Designing an antibody Fv against a Tat pathway signal protein

The target was a Tat pathway signal protein from Alphaproteobacteria, possibly a single domain of it: MSVAAVVALLLPQAVRAQDAPSLTLELNKLEPVAAANGAGPGCRAYLVANDPEGGPKLDALRLDLVLFGTDGVIARRIALDVGPVSPGRTQVRPFELRDVACDSLGQILVNDALICKAGGADQTDCLDRVKTTSRVSTKLVR

The starting Fv, with VH and VL each numbered sequentially: VH: EVQLVESGAEVKKPGSSVKVSCKASGGSFRNSIFTWVRQAPGQGLEWVGGFDVLFDIANYAQKFQGRVTITADESTSTAYMELTSLTSEDTAVYYCARSSVHDIFPLDPWGQGTLVTVSS VL: DIQLTQSPSSLSASVGDRVTITCQASQDISFYLNWYQQKPGKAPNLLIYDASNLHTGVPSRFRGSGSGTDFTFTISSLQPEDIATYYCQQTQSKPWTFGQGTRLEIK

A model of the two together, with the target as the first chain:
């Protein structure tokens, strides 16, 4: 094996190591909530936030979420407080969707970061570091 | 049910300052965003700024940056807006309004408004 | 800043009439538009949020529609208590801006 082949293997790994860790958001569970107090039936969503090691503490994160129905017509805008999240931690953030049946939710769009503070300072690129997944049929997208 | 009661009308001289209070009752004060909107006589509505109580964060319209300070006191359930270096262009009714941290975009309820008159 | 232009600036209508007010945004604001009613001498009240959602307790004669740059507010059958000025408001980006208002009177 030539010395050039060893150098090529090292270069690809060095390039991959330069990126800061990404915050991962997973739509983990949707749980029906029965109608109560004059409200129609609702849906409780469980969002799992994981901030891998290597970054500063996420002091505050508020996401602008847009909800779409399975028919693509129902639209609603909500805010979700995700933070604070420490590096190397996983946290569950439940949130409730009033008058929205769980099986009517087709997609949740992470549209913007309304508040993003890390290491005591405002950040402008928080969505660039957010990765989304879903364990349910409802999509979680960026 | 949340109710907002603002402080009384004020008459101010140019160059002075005014501090308007907005006392909230009902709901969770901590889980609130307070928004200040003004309306000059015969004119429309203008967003001044807001304060997120949960995160202790203020935002201001650029036009007011450097002259306005919006704060809240959780112990008295009262939001404040202070505007300095007043001119006659600042004569307006100043409204406070609330939103929940879970639904931050629609403004409901509103206070009754505070007339601030700036005259020489 | 996003400019909102309401039409008309004022109108008179009779009880029972259908009233239509439009709001045009200077750029795309998706569905991020609210409608408020301000009765004479009173604070504004929220009627409609996110273009088409009726706020709790608001009569069903009030409706909103639209997306992008063109939005419509409708009163299906005007009532005497609907004398007010109506404002649209965008929440796409700060500063939140309002339309100039539409003053509604009863003939």
């Amino acid at each position: 094996m030539s010395v050039a082949a060893v150098v090529a293997l090292l270069l690809p790994q060095a390039v991959r190591a330069q990126d800061a860790p990404s915050l991962t958001l997973e739509l983990n569970k949707l749980e029906p909530v029965a109608a109560a107090n004059g409200a129609g039936p609702g849906c409780r969503a469980y969002l799992v936030a994981n901030d891998p090691e290597g970054g500063p503490k996420l002091d505050a994160l508020r996401l602008d979420l847009v909800l779409f129905g399975t028919d693509g017509v129902i639209a609603r805008r909500i805010a979700l407080d995700v933070g604070p999240v420490s590096p190397g931690r996983t946290q569950v953030r439940p949130f409730e969707l009033r008058d929205v049946a769980c099986d009517s939710l087709g997609q949740i769009l992470v549209n913007d970061a309304l508040i993003c503070k890390a290491g005591g300072a405002d950040q402008t690129d928080c969505l660039d570091r957010v990765k989304t997944t879903s364990r349910v049929s409802t999509k979680l997208v960026r | 049910e949340v109710q907002l009661v603002e402080s009384g009308a004020e008459v101010k001289k140019p160059g002075s300052s005014v501090k308007v209070s907005c006392k909230a009752s009902g709901g969770s004060f901590r889980n609130s965003i307070f928004t200040w909107v003004r309306q000059a006589p015969g004119q429309g509505l203008e967003w001044v700024g807001g304060f997120d109580v949960l995160f202790d964060i203020a935002n201001y319209a650029q036009k007011f940056q450097g002259r306005v300070t919006i704060t809240a006191d959780e112990s008295t359930s009262t939001a404040y807006m202070e505007l300095t270096s007043l001119t006659s262009e600042d004569t307006a009714v100043y409204y406070c309004a609330r939103s929940s941290v879970h639904d931050i975009f629609p403004l409901d309820p509103w206070g009754q408004g505070t007339l601030v008159t700036v005259s020489s | 800043d996003i400019q909102l232009t309401q039409s008309p600036s004022s109108l008179s209508a009779s009880v029972g009439d259908r009233v239509t007010i439009t709001c045009q945004a200077s750029q795309d604001i998706s569905f991020y538009l609210n409608w408020y009613q301000q009765k004479p001498g009173k604070a504004p009240n929220l009627l409609i949020y996110d273009a088409s959602n009726l706020h709790t307790g608001v009569p069903s004669r009030f409706r909103g529609s639209g997306s992008g740059t063109d939005f419509t507010f409708t009163i299906s059958s005007l009532q005497p208590e609907d004398i007010a000025t109506y404002y649209c408001q965008q929440t796409q980006s700060k500063p939140w801006t309002f339309g100039q208002g539409t003053r509604l009177e009863i003939k």

All structures and binding effects described here were inferred by computation rather than observed in experiments.

Trial 1. The first mutation was VH F105W in CDR-H3. The starting Fv could not be placed reliably on the target, so F105 had no known contacts. The mutant's predicted binding was diminished. Its placement was just as uncertain, leaving no contacts to explain the drop, and the mutation was discarded.

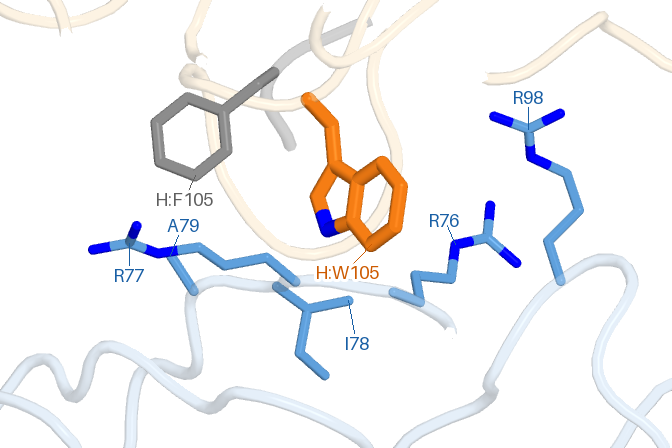
VH F105W near target R76, R77, I78, A79 and R98, with the old binder overlaid on the new pose (old side chain gray, new orange, target blue). Only one of the repeated predictions is pictured each time, with dashes for its possible hydrogen bonds; the discussion ignores those that don't recur across predictions.

Trial 2. VH D103E lengthened an acidic CDR-H3 side chain whose contacts were likewise unknown. According to the modelling, it appeared to boost binding. The Fv now had a defined pose, with E103 forming salt bridges to target R76 and R98. The extra methylene probably helped the carboxylate reach both arginines. This variant became the parent sequence.

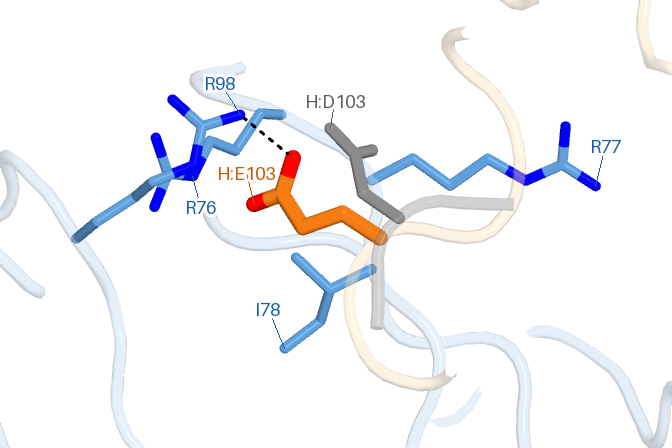
VH D103E with target R76, R77, I78 and R98.

Trial 3. VL Y49V replaced a framework tyrosine that lay against target R76 and hydrogen-bonded to it. The mutation left predicted affinity about the same. Valine made no lasting contact with the target, suggesting that the tyrosine's interactions contributed little. The parent sequence kept Y49.

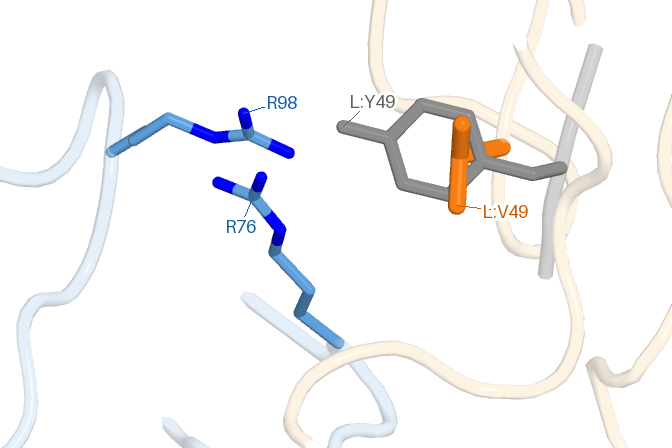
VL Y49V with target R76 and R98.

Trial 4. VL F31R and VL Q92D were tried together. F31 in CDR-L1 rested on target V66, I74, R76 and R77, while Q92 in CDR-L3 only grazed R77. In this variant, the predicted interaction was greatly weakened, and no reliable pose remained. Swapping a hydrophobic ring for a positive charge beside two arginines was a plausible cause, though Q92D may have contributed. Neither was kept.

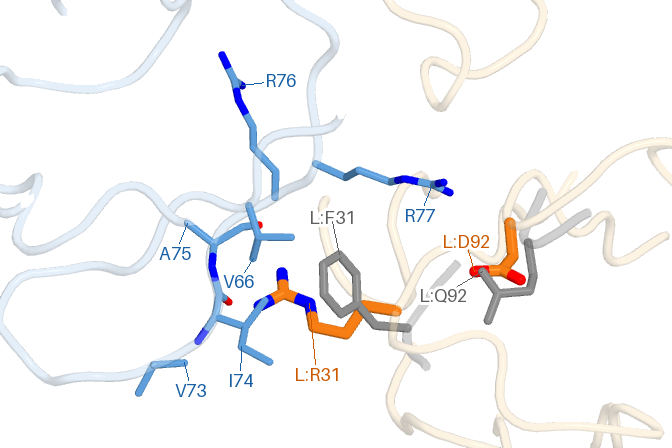
VL F31R and Q92D, overlaid on the parent's pose, near target V66, I74, R76 and R77.

Trial 5. VH F55K changed a CDR-H2 ring that sat against target A60, R62, D81 and I115. Predicted binding suffered badly, and the Fv could no longer be placed. Lysine might have paired with D81, but it probably gave up hydrophobic contact while also being repelled by R62. F55 stayed.

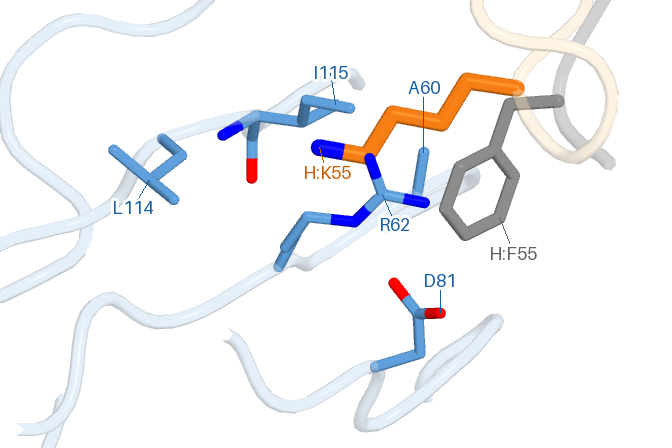
VH F55K, overlaid on the parent's pose, near target A60, R62, D81 and I115.

Trial 6. Next came VH L54N with VH F105D. L54 in CDR-H2 brushed target R62 and D81, and F105 lay against R77 and L114. The double mutant's computed binding was sharply diminished, with no dependable pose. Aspartate could hardly replace a ring against leucine, even with an arginine nearby, but the two effects could not be separated. Both mutations were dropped.

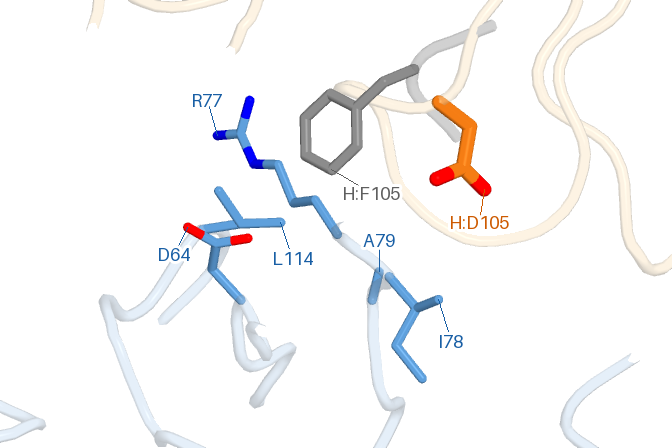
VH F105D, overlaid on the parent's pose, near target D64, R77, I78, A79 and L114.

Trial 7. VH F55E was paired with VL Y32F. F55 contacted target A60, R62, D81 and I115, while Y32 in CDR-L1 leaned on R77 and hydrogen-bonded to N111. In the predictions, the pair appeared to boost binding. F32 lost the hydrogen bond but touched V66 as well as R77. E55 kept only the I115 contact and sat close to the like-charged D81. A better hydrophobic fit at VL 32 may have outweighed that repulsion, though neither mutation was tested alone. Both entered the parent sequence.

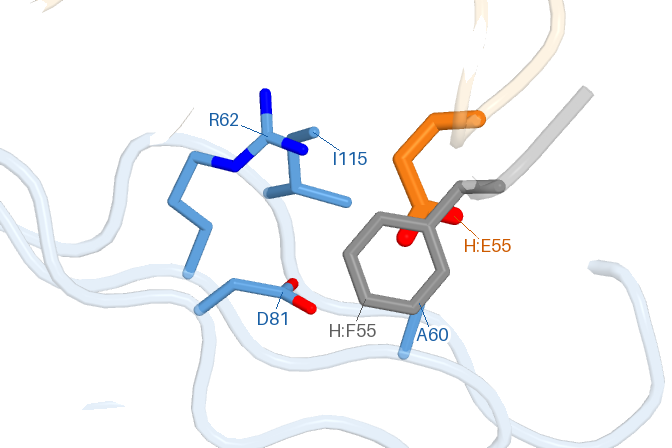
VH F55E with target A60, R62, D81 and I115.

Trial 8. VH L54W came with VL T91I. L54 made only light contact with target R62 and D81, whereas T91 in CDR-L3 hydrogen-bonded to R77 through both backbone and side chain. Together they lowered predicted affinity steeply, and the pose became uncertain. Isoleucine lacks threonine's hydroxyl and tryptophan may have been too bulky, so either could have been responsible. The parent sequence was unchanged.

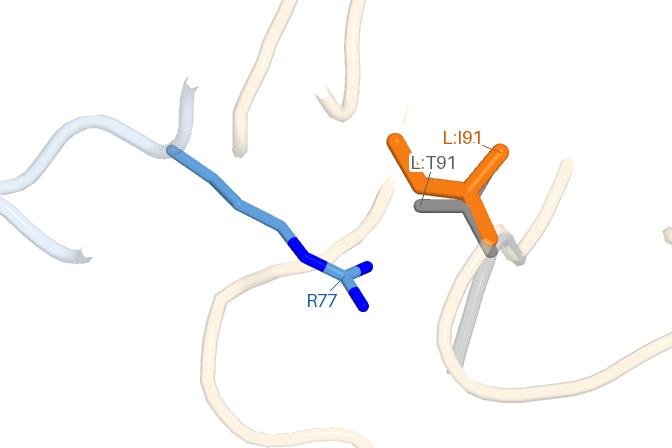
VL T91I, overlaid on the parent's pose, beside target R77.

Trial 9. VH E55F restored the original ring, alongside VH H102M in CDR-H3. E55 had touched target I115 and lain near D81, and H102 shared a backbone-to-backbone hydrogen bond with A79. In this variant, the modelled interaction was greatly strengthened. F55 regained A60, R62 and D81, while M102 kept the backbone bond and added contacts with I78 and F95. VH I104 also picked up target R62. Relieving the charge repulsion and covering more hydrophobic surface probably both helped, in unknown shares. Both mutations were carried forward.

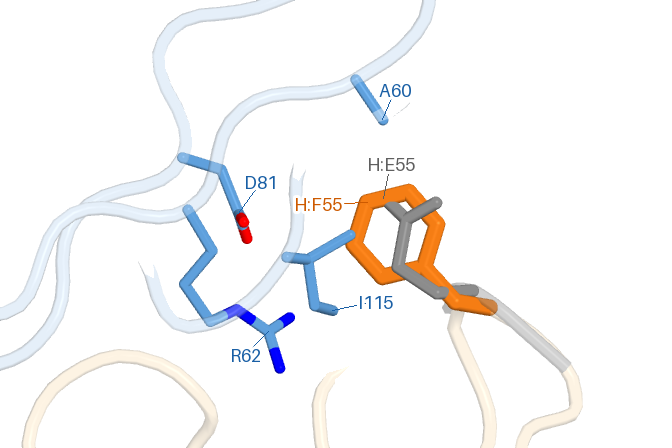
VH E55F with target A60, R62, D81 and I115.

Trial 10. VH F105W returned, this time with VL D50T. F105 rested on target R77 and L114. D50 in CDR-L2 lay against R76 and R77 and hydrogen-bonded to the R77 backbone. Predicted binding suffered heavily, and no trustworthy pose emerged. Threonine removed a negative charge beside two arginines, but tryptophan had already fared poorly alone, so both were suspect. Neither was retained.

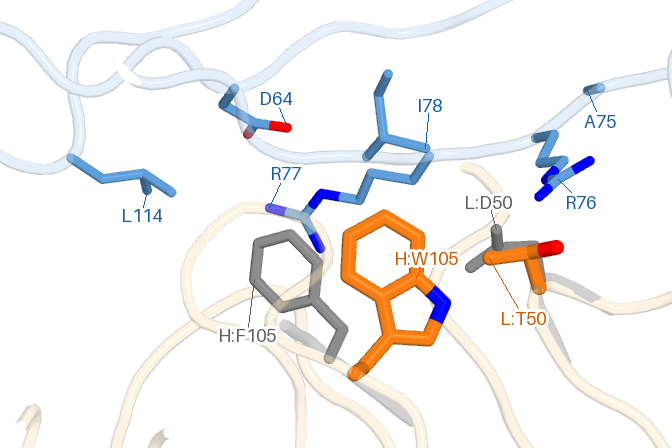
VH F105W and VL D50T, overlaid on the parent's pose, near target D64, R76, R77 and L114.

Trial 11. VH I33R was combined with VL D50L. I33 in CDR-H1 just reached target R62, and D50 sat against R76 and R77. This mutant's predicted binding was much diminished, and its position on the target was unresolved. Both changes looked electrostatically unfavorable, one bringing a positive charge toward R62 and the other withdrawing an acid from the arginine pair. Both were discarded.

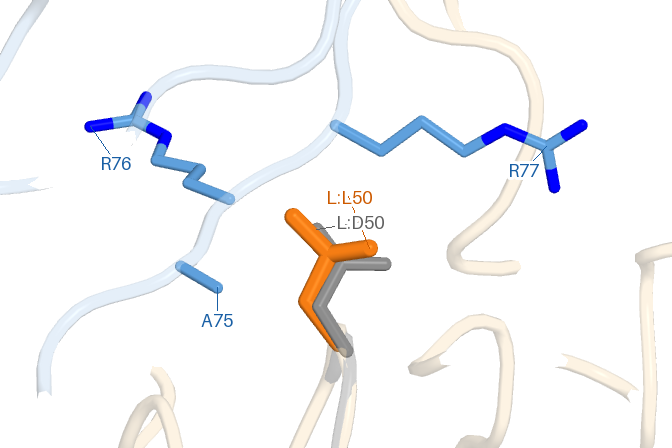
VL D50L, overlaid on the parent's pose, near target A75, R76 and R77.

Trial 12. VH L54W was tried with VH I104V. L54 skimmed target R62 and D81, while I104 in CDR-H3 pressed against R62 and A79. By the computation, the pair appeared to compromise binding severely, leaving no settled pose. Valine may have been too short, although a second large loss involving L54W also cast suspicion on the tryptophan. The parent sequence stood.

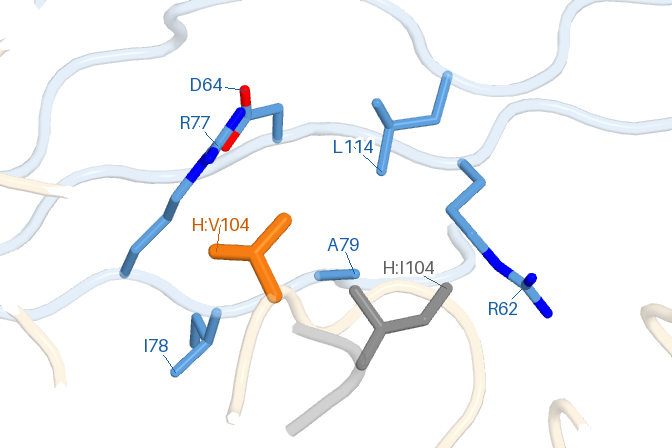
VH I104V, overlaid on the parent's pose, near target R62, A79 and L114.

Trial 13. VH I104M and VH P106Q both altered CDR-H3. I104 contacted target R62 and A79, and P106 had no consistent partner. The two mutations raised predicted affinity. M104 kept both contacts and reached L114, while Q106 grazed R77. VH F105 gained target I78, and VH F55 lost target D81. Methionine's reach or a loop freed from proline could explain the gain. The pair joined the parent sequence.

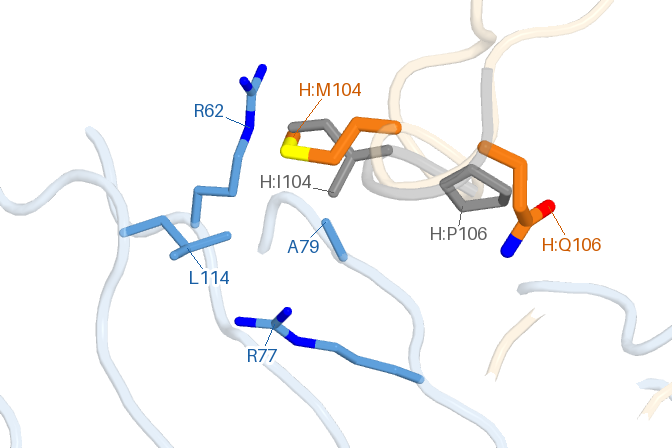
VH I104M and P106Q with target R62, R77, A79 and L114.

Trial 14. VH D52T replaced a CDR-H2 aspartate that formed a salt bridge with target R62. In the D52T variant, the predicted interaction was drastically weakened, and the Fv lost its defined pose. Threonine cannot balance arginine's charge, and with nothing else changed, the salt bridge looked like a key anchor. D52 was retained.

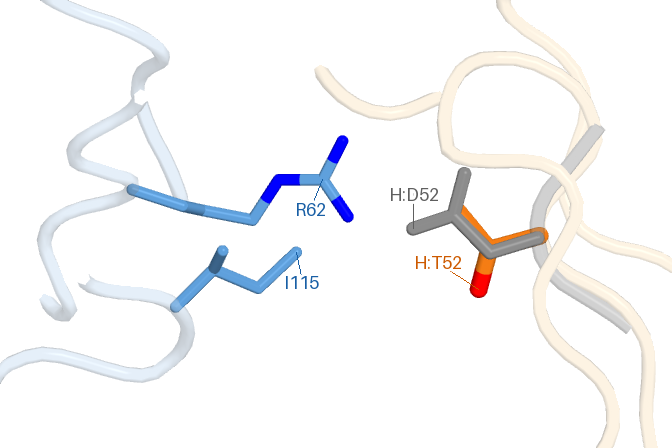
VH D52T, overlaid on the parent's pose, near target R62 and I115.

Trial 15. VH M104H was paired with VL F31D. M104 touched target R62, A79 and L114, and F31 now covered V66, A75 and R76. Computed binding suffered greatly, with no credible placement. Both mutations made hydrophobic contacts more polar. Neither charge tried at VL 31 had fared well, hinting that the ring mattered, though each came with a second mutation. The pair was dropped.

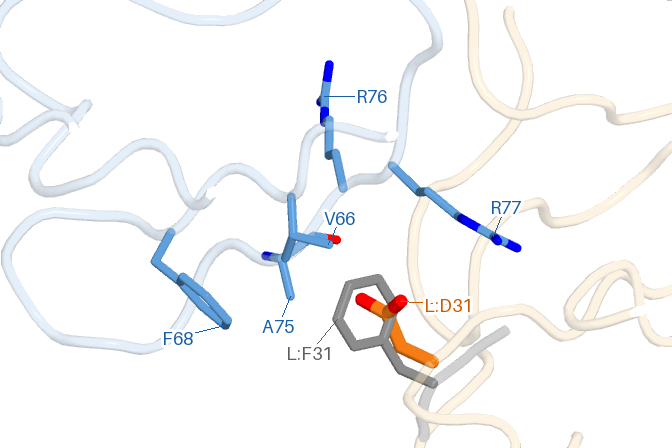
VL F31D, overlaid on the parent's pose, near target V66, F68, A75 and R76.

Trial 16. VH V101F and VH F105W enlarged two CDR-H3 residues. V101 lay against target R62, and F105 against R77 and I78. The mutant's predicted binding was diminished. F101 added D81 and W105 added D64, A79 and L114, but VH M104 lost its hold on target R62 and L114. The bigger rings may have crowded out the methionine, offsetting their new contacts. Neither was kept.

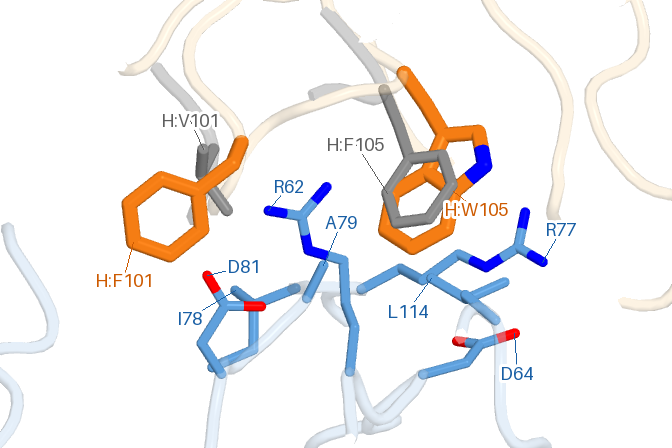
VH V101F and F105W with target R62, D64, R77, I78, D81 and L114.

Trial 17. VL Y49E put an acid in place of the framework tyrosine resting on target R76. In the modelling, it appeared to be roughly neutral. E49 formed no steady contact, even with that arginine, while VL T56 gained a hydrogen bond to target D99. As with valine, the tyrosine seemed dispensable, and the parent sequence stayed as it was.

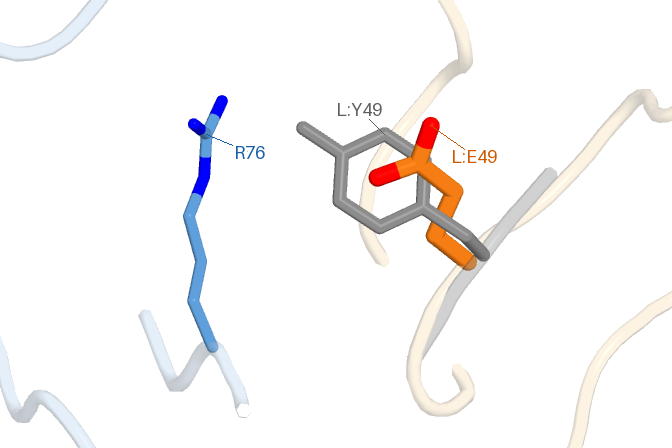
VL Y49E beside target R76.

The best design came from trial 13 and carried VH H102M, D103E, I104M and P106Q, plus VL Y32F. It had a confidently modelled interface and was predicted to bind far better than the starting Fv: VH: EVQLVESGAEVKKPGSSVKVSCKASGGSFRNSIFTWVRQAPGQGLEWVGGFDVLFDIANYAQKFQGRVTITADESTSTAYMELTSLTSEDTAVYYCARSSVMEMFQLDPWGQGTLVTVSS VL: DIQLTQSPSSLSASVGDRVTITCQASQDISFFLNWYQQKPGKAPNLLIYDASNLHTGVPSRFRGSGSGTDFTFTISSLQPEDIATYYCQQTQSKPWTFGQGTRLEIK

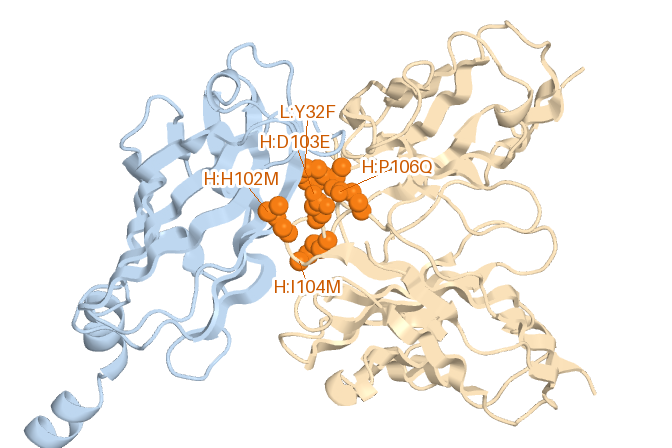
The final complex, with the target pale blue, the binder pale orange and side chains that differ from the start as orange spheres.

Against this target, the predictions favored well-placed acids and hydrophobic side chains around the strand arginines R62, R76 and R77. Target R62 called for an acid at VH 52, flanked by VH F55, V101 and M104. Target R76 and R77 were met by VL D50, F31 and F32, with VL T91 hydrogen-bonding to R77 and VL N53 to the A75 backbone. Glutamate was preferred to aspartate at VH 103, although its salt bridges were not among the final contacts.

In CDR-H3, the favored set was flexible methionines at VH 102 and 104 and phenylalanine at VH 105, covering target I78, A79, F95 and L114, with a backbone hydrogen bond from VH 102 to A79. VL 49 tolerated both replacements tried.

The predictions argued against removing the VH 52 acid, placing positive charges near the target's arginines and putting tryptophan at VH 105. On weaker evidence from paired mutations, they also discouraged tryptophan at VH 54, replacing VL D50 or T91, and polar residues at VL 31, VH 104 or VH 105.